Engineer: The target is a DUF2249 domain-containing protein from unclassified Gammaproteobacteria, possibly just one domain of it. The binder is a nanobody.

Target: MRAKEITLDACDLEPPEPYELATAALKNLQPGEYVRLLIPRQPRILYPWLAEHSFMATTRRINDELFEIFIWAGHDTDTGSEINHMLK

Starting binder: QVQLVESGGGLVQTGGSLRLSCAASGRSIYDLLMGWFRQAPGKEREFVSSILVPLGRTFYANSVKGRFTISRDNAKNTVYLQMNSLKAEDTAVYYCAAGIFVSIRTRGPKNYDYWGQGTQVTVSS

Here is the predicted structure of the unmutated complex.
Amino acid sequence: MRAKEITLDACDLEPPEPYELATAALKNLQPGEYVRLLIPRQPRILYPWLAEHSFMATTRRINDELFEIFIWAGHDTDTGSEINHMLK
Amino acid sequence: QVQLVESGGGLVQTGGSLRLSCAASGRSIYDLLMGWFRQAPGKEREFVSSILVPLGRTFYANSVKGRFTISRDNAKNTVYLQMNSLKAEDTAVYYCAAGIFVSIRTRGPKNYDYWGQGTQVTVSS
């Protein structure tokens, strides 16, 4: 996989800290980078923000208290393809 | 890539103060983990302080709590370490570090991807 992962571990954070962390990383996202967000519950306010700012996301439930959310820029189709292939 | 340049080190008497600066270039610090480590001769590099810049959360080694303060100026892309009430045991080379892997586990050097060259702090009686 050629895309570079930016891992954000939000499992020990309190709202709105996961949102603040994720949006800061995405605002500075470089071509070929993607965010992998680890979080204990799905973040309700993040998904509308992603859509509004043209980010794509795929959420994978690891267990009852852990989710992985993969986030990449919608225009970065190479990164998106790599993520989709990885998660197939 | 992130380049880090420390400054502000020097010789100071016990009880004195110094302010270290770490100027970053190549990437904005506003979404990074920024930290300070130090290494005295014959010792391993040890954690001093860190700031998880997006959240403004700060972390300190027990040996420096109450005496050292980490801060940042996002507009200058710079992190500072204000060191007060300096002791002989604070004598070391101080290193600035930056990490793109972000969590509240900030104390290990493995959480940092980029390192400065270091600046000498010497505390004398």

Where is the site?

Analyst: Numbering each chain sequentially, it covers a target strand around K4 to D9, a loop carrying D12 and L13, a helical face from E17 to N28, and nearby Q30 and E33. Binder CDR3 follows the strand, while CDR1 and CDR2 meet the helical face. All structures and changes in binding here are computed, and no measurement confirms them.

Engineer: What about S28D, L55M, R57P and V102T? Binder S28 grazes target N28, L55 rests on L13 and E17, and R57 forms a salt bridge with E17. V102 touches L8 and L21 and makes backbone hydrogen bonds with T7 and D9.

Analyst: The predicted effect is strongly negative, with no reliable binding geometry. Proline cannot keep the salt bridge, and threonine puts a hydroxyl near two target leucines; either could contribute.

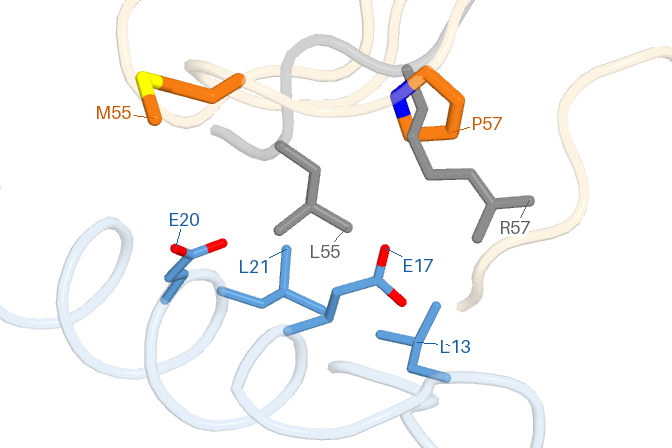
Binder L55M and R57P, overlaid on the earlier pose near target L13, E17, E20 and L21, with old side chains gray, new ones orange and target residues blue. In every panel, a dashed line is a polar contact in that particular model; the discussion ignores those that don't recur across predictions.

Engineer: And D31F, R57Y, S103F and Y114H? Binder D31 touches target A24 and A25 and hydrogen-bonds to N28. R57 pairs with E17, S103 contacts D9, and Y114 brushes K4.

Analyst: This variant is far inferior by the score, and its placement is uncertain. Two bulky rings might crowd the interface, and the charge facing E17 is gone.

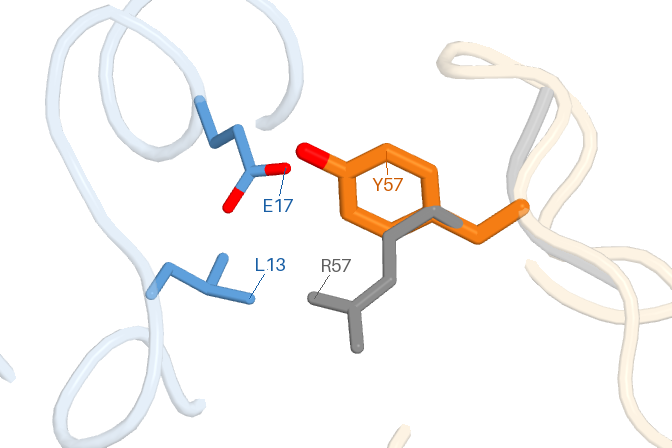
Binder R57Y, overlaid on the earlier pose near target L13 and E17.

Engineer: Take Y30G, F101L, S103G and I104T. Binder Y30 lies against target A24, K27 and N28, hydrogen-bonding to the backbone of the last two. F101, S103 and I104 touch T7, D9 and D12, respectively.

Analyst: They are predicted to be very damaging, leaving no dependable model of the complex. Removing Y30's ring from the helix is a plausible cause.

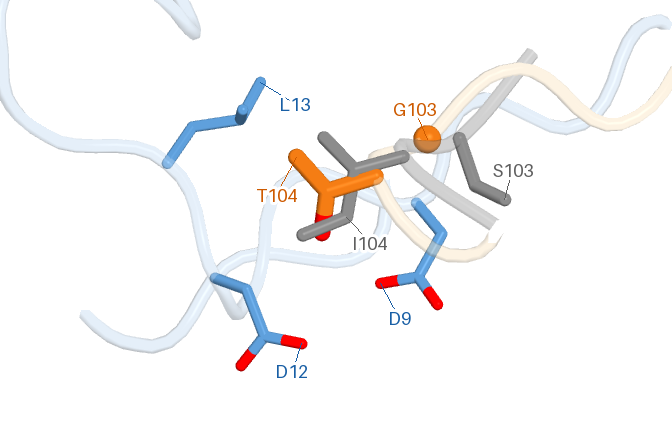
Binder I104T and S103G near target D9, D12 and L13.

Engineer: What of S28R, at the light contact with target N28, together with Y30T, at the ring against the helix?

Analyst: The pair is expected to hurt badly, and the binder finds no clear placement. Threonine probably cannot cover the surface tyrosine does, though the arginine may also matter.

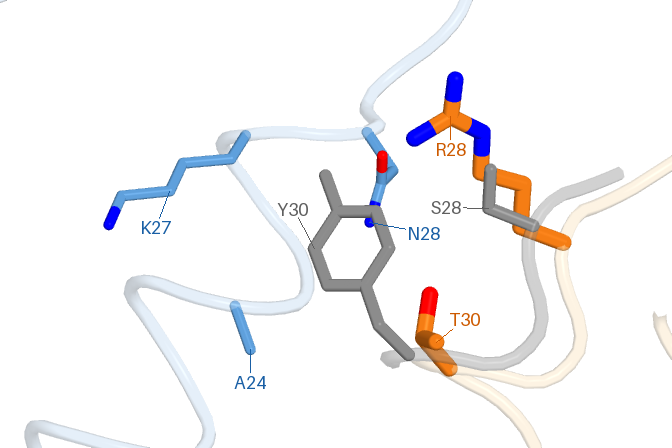
Binder Y30T and S28R near target A24, K27 and N28.

Engineer: Suppose L55E and R57G replace the binder leucine on target L13 and E17 and the arginine paired with E17.

Analyst: That is computed to be highly unfavorable, with the docking unresolved. An acid arrives near E17 just as its positive partner leaves, so repulsion seems likely.

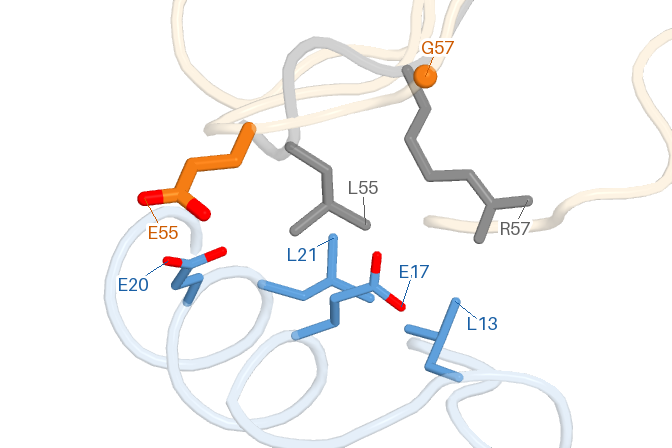
Binder L55E and R57G, overlaid on the earlier pose near target L13, E17, E20 and L21.

Engineer: How about P54A and I100L? Binder P54 sits against target L21 and A24, and I100 against K4.

Analyst: This variant is far superior by the score and becomes the current lead. L100 keeps K4, reaches I6 and forms a backbone hydrogen bond with T7. Binder S103 gains a hydrogen bond to D9, while A54 only skims L21 and A24, and Y30 lets go of N28. Leucine, branching farther from the backbone, may let CDR3 fit the strand more closely, but neither edit is isolated.

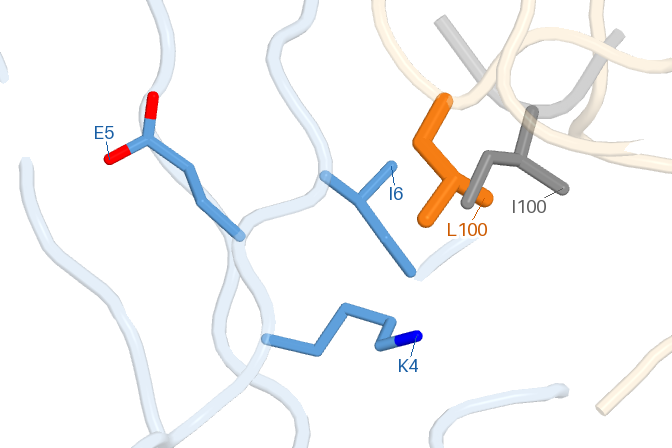
Binder I100L near target K4, E5 and I6.

Engineer: From there, consider R27I, L55N, F101W and Y114W. Binder R27 forms a salt bridge with target E33, L55 touches L13 and E17, F101 touches T7, and Y114 hydrogen-bonds to K4.

Analyst: The predicted effect is heavily negative, and no trustworthy arrangement emerges. Losing the salt bridge, the tyrosine hydroxyl or leucine's nonpolar surface could each contribute.

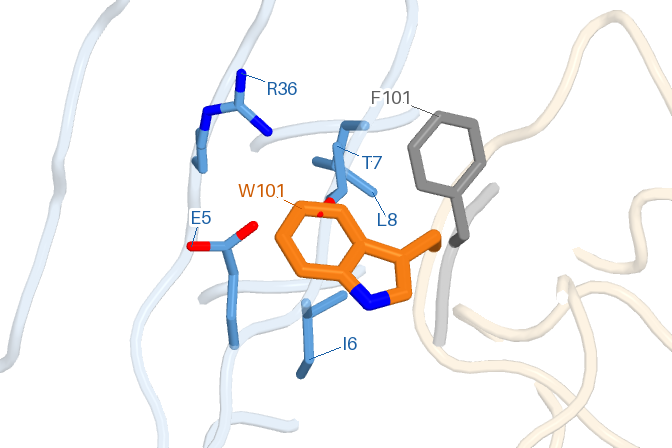
Binder F101W, overlaid on the earlier pose near target E5, I6, T7, L8 and R36.

Engineer: And A54W with I104Y? Binder A54 lightly meets target L21 and A24, and I104 leans on D12.

Analyst: They are expected to hurt greatly, leaving the binder's position in doubt. There may be too little room for one or both rings.

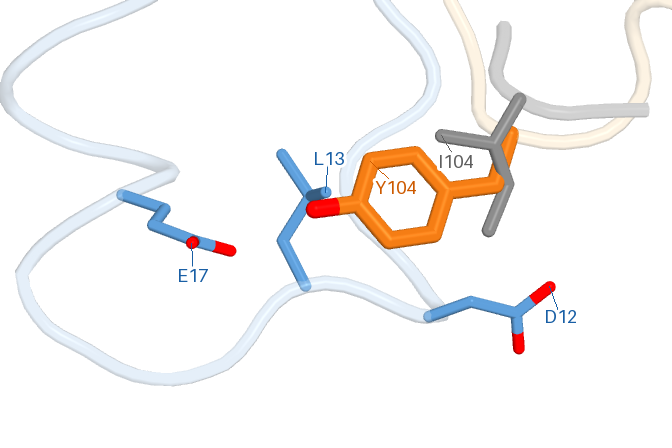
Binder I104Y near target D12, L13 and E17.

Engineer: What about S28R and L55V? Binder S28 now has a backbone hydrogen bond to target N28, and L55 still contacts L13 and E17.

Analyst: The variant is inferior by the score. R28 retains that bond, while V55 loses L13 and touches E17, E20 and L21. Binder Y30 and A54 gain contact with the helix, but the L100 bond to T7 and the S103 bond to D9 disappear. Perhaps the binder shifts toward the helix at the strand's expense.

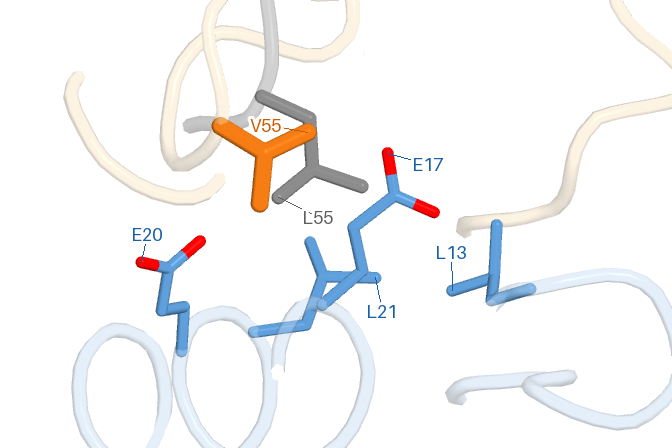
Binder L55V near target L13, E17, E20 and L21.

Engineer: Consider D31V, L100T, V102W and R105Y. Binder D31 meets target A24, A25 and N28, and L100 meets K4, I6 and T7. V102 holds the strand and L21, while R105 forms salt bridges with D9 and D12.

Analyst: The set is computed to be very unfavorable. W102 keeps its contacts and adds A25, but V31 touches only N28, and T100 loses the T7 bond and merely brushes the strand. Y105 hydrogen-bonds to D12 without either salt bridge. A looser strand pairing and lost charge attraction are likely contributors.

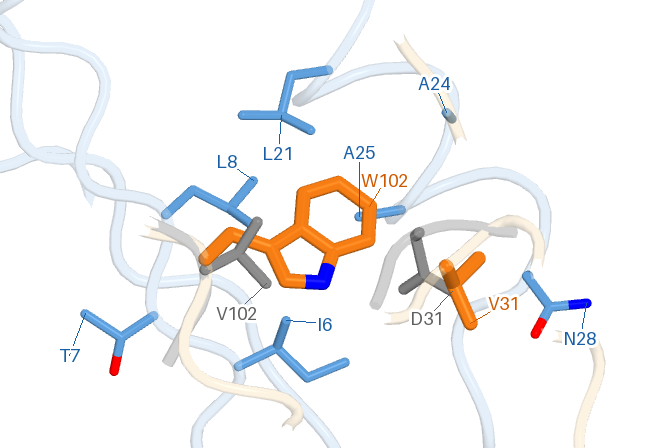
Binder V102W and D31V near target I6, T7, L8, L21, A24, A25 and N28.

Engineer: What of D31G, F101L, S103G and N111E? Binder D31 touches the helix and hydrogen-bonds to target N28. F101 touches T7, S103 hydrogen-bonds to D9, and N111 has no stable contact.

Analyst: Together they are predicted to be advantageous, making this the current lead. L101 keeps T7, G31 grazes L8, A24 and A25, G103 grazes D9, and E111 stays clear. Binder L55 gains E20, and S28 swaps its bond to N28 for packing. The contacts don't readily explain the gain, though removing an acid from a nonpolar patch might help.

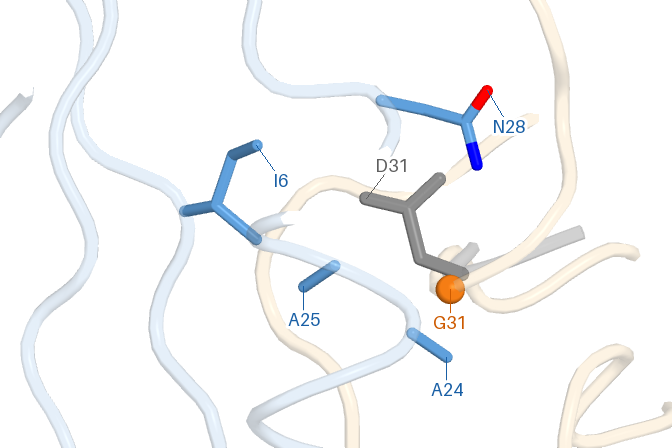
Binder D31G near target I6, A24, A25 and N28.

Engineer: And L52I, G99S, I104T and D113N? Of those binder residues, only I104 consistently touches the target, at D12.

Analyst: The predicted effect is positive, so these carry forward into the current lead. T104 hydrogen-bonds to D12, I52 brushes L21, and S99 and N113 make no lasting contact. Binder L55 loses E20. A hydroxyl plausibly suits the aspartate, but I104T also appears in the unfavorable Y30G variant and cannot take sole credit here.

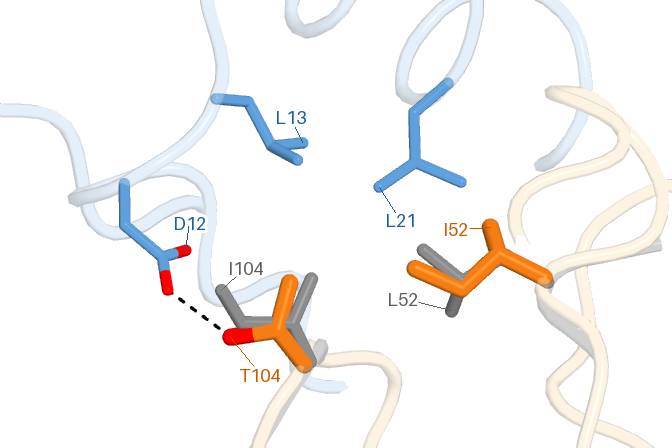
Binder I104T and L52I near target D12, L13 and L21.

Engineer: Take S28R, G31D, A54L and L100K. Binder S28 contacts target N28, G31 skims L8, L21, A24 and A25, A54 touches L21, and L100 holds K4, I6 and T7.

Analyst: This is predicted to be severely damaging. L54 spreads over L21, A24 and A25, but R28 disengages, D31 just grazes I6, and K100 just grazes T7. Binder R27 also loses N28, Q30 and E33. Lysine may be repelled by target K4, and a larger residue at 54 could displace CDR1.

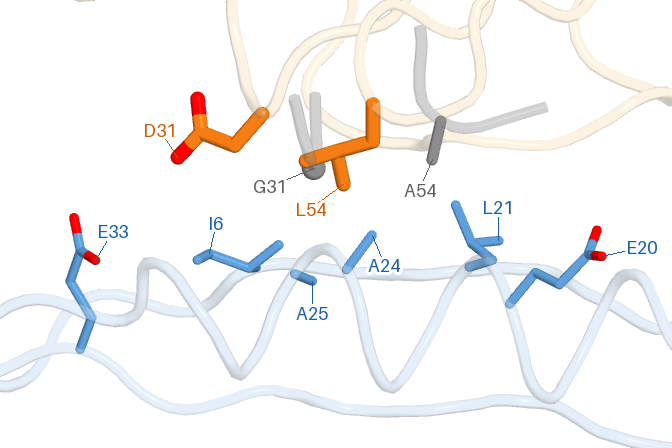
Binder A54L and G31D near target I6, E20, L21, A24, A25 and E33.

Engineer: How about Y30F, V53M, T104V and K110E? Binder Y30 rests on target A24, T104 hydrogen-bonds to D12, and the other two have no persistent contact.

Analyst: They are predicted to be tolerated, with about the same result, so the current lead stays. F30 keeps A24, V104 lies against D12, and M53 and E110 remain out of contact. Neither hydroxyl appears essential, unless other edits offset the loss.

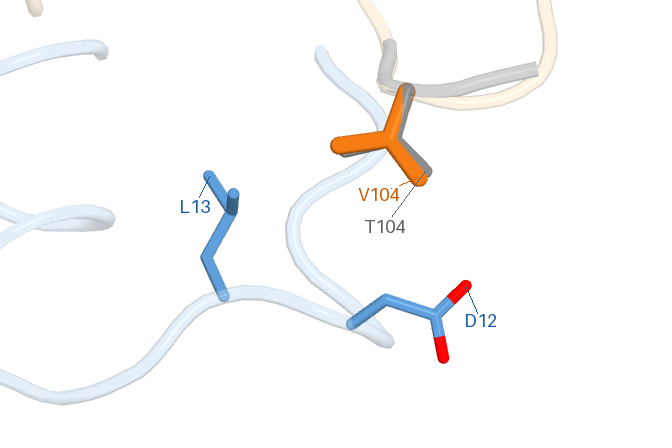
Binder T104V near target D12 and L13.

Engineer: What about R27H and V102W? Binder R27 pairs with target E33, touches Q30 and hydrogen-bonds to the N28 backbone. V102 bonds to T7 and D9 and touches L8 and L21.

Analyst: The variant is far inferior by the score, with no convincing bound arrangement. Histidine is shorter and mostly neutral, so probably loses E33. Tryptophan may add strain, although it keeps its contacts in the earlier V102W variant.

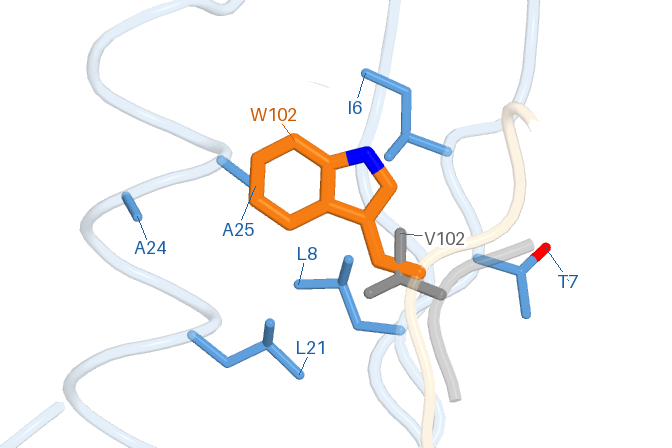
Binder V102W near target I6, T7, L8, L21, A24 and A25.

Engineer: And A54I, L55K, L100V and V102S? Binder A54 touches target L21, L55 touches L13 and E17, and L100 and V102 pair with the strand.

Analyst: They are expected to hurt substantially, and the complex cannot be modelled with confidence. Shortening both strand-facing side chains probably strips away nonpolar contact, though the CDR2 edits could also contribute.

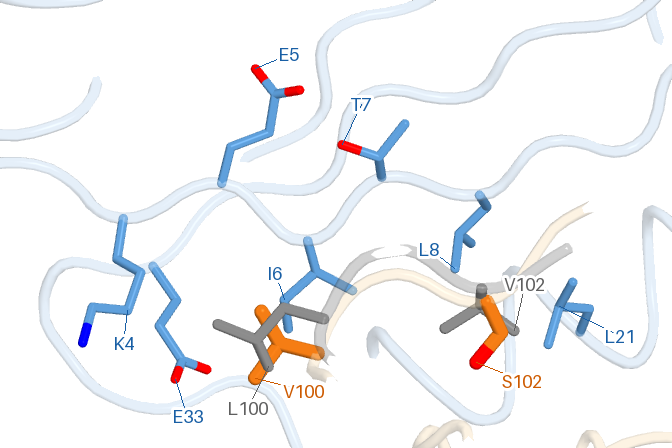
Binder L100V and V102S, overlaid on the earlier pose near target K4, E5, I6, T7, L8, L21 and E33.

Engineer: Which design is best overall?

Analyst: The one carrying D31G, L52I, P54A, G99S, I100L, F101L, S103G, I104T, N111E and D113N. It is far superior to the start by the score, with a confidently predicted interface.

Final binder: QVQLVESGGGLVQTGGSLRLSCAASGRSIYGLLMGWFRQAPGKEREFVSSIIVALGRTFYANSVKGRFTISRDNAKNTVYLQMNSLKAEDTAVYYCAASLLVGTRTRGPKEYNYWGQGTQVTVSS

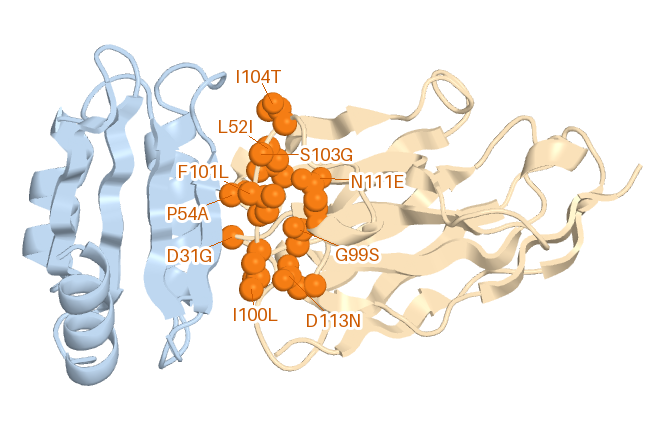
The whole final complex, with the target pale blue, the binder pale orange and side chains that differ from the start as orange spheres.

Engineer: What does this target want from a binder?

Analyst: The predictions favor CDR3 paired backbone to backbone with target T7 and D9, with binder L100 against K4 and I6, L101 on T7, and V102 against L8 and L21. On the helical side, they favor an aromatic ring at binder position 30, small residues at 31 and 54, and leucine at 55 reaching target L13. Binder R27, R57 and R105 supply positive partners for target E33, E17 and D12, while Y114 hydrogen-bonds to K4. Threonine or valine suits binder position 104.

Because edits always come in groups, each preference is an inference. The predictions argue against removing those arginines or the ring at 30, adding bulk at 54 or 102, and putting polar or charged side chains at 55, 100 or 102.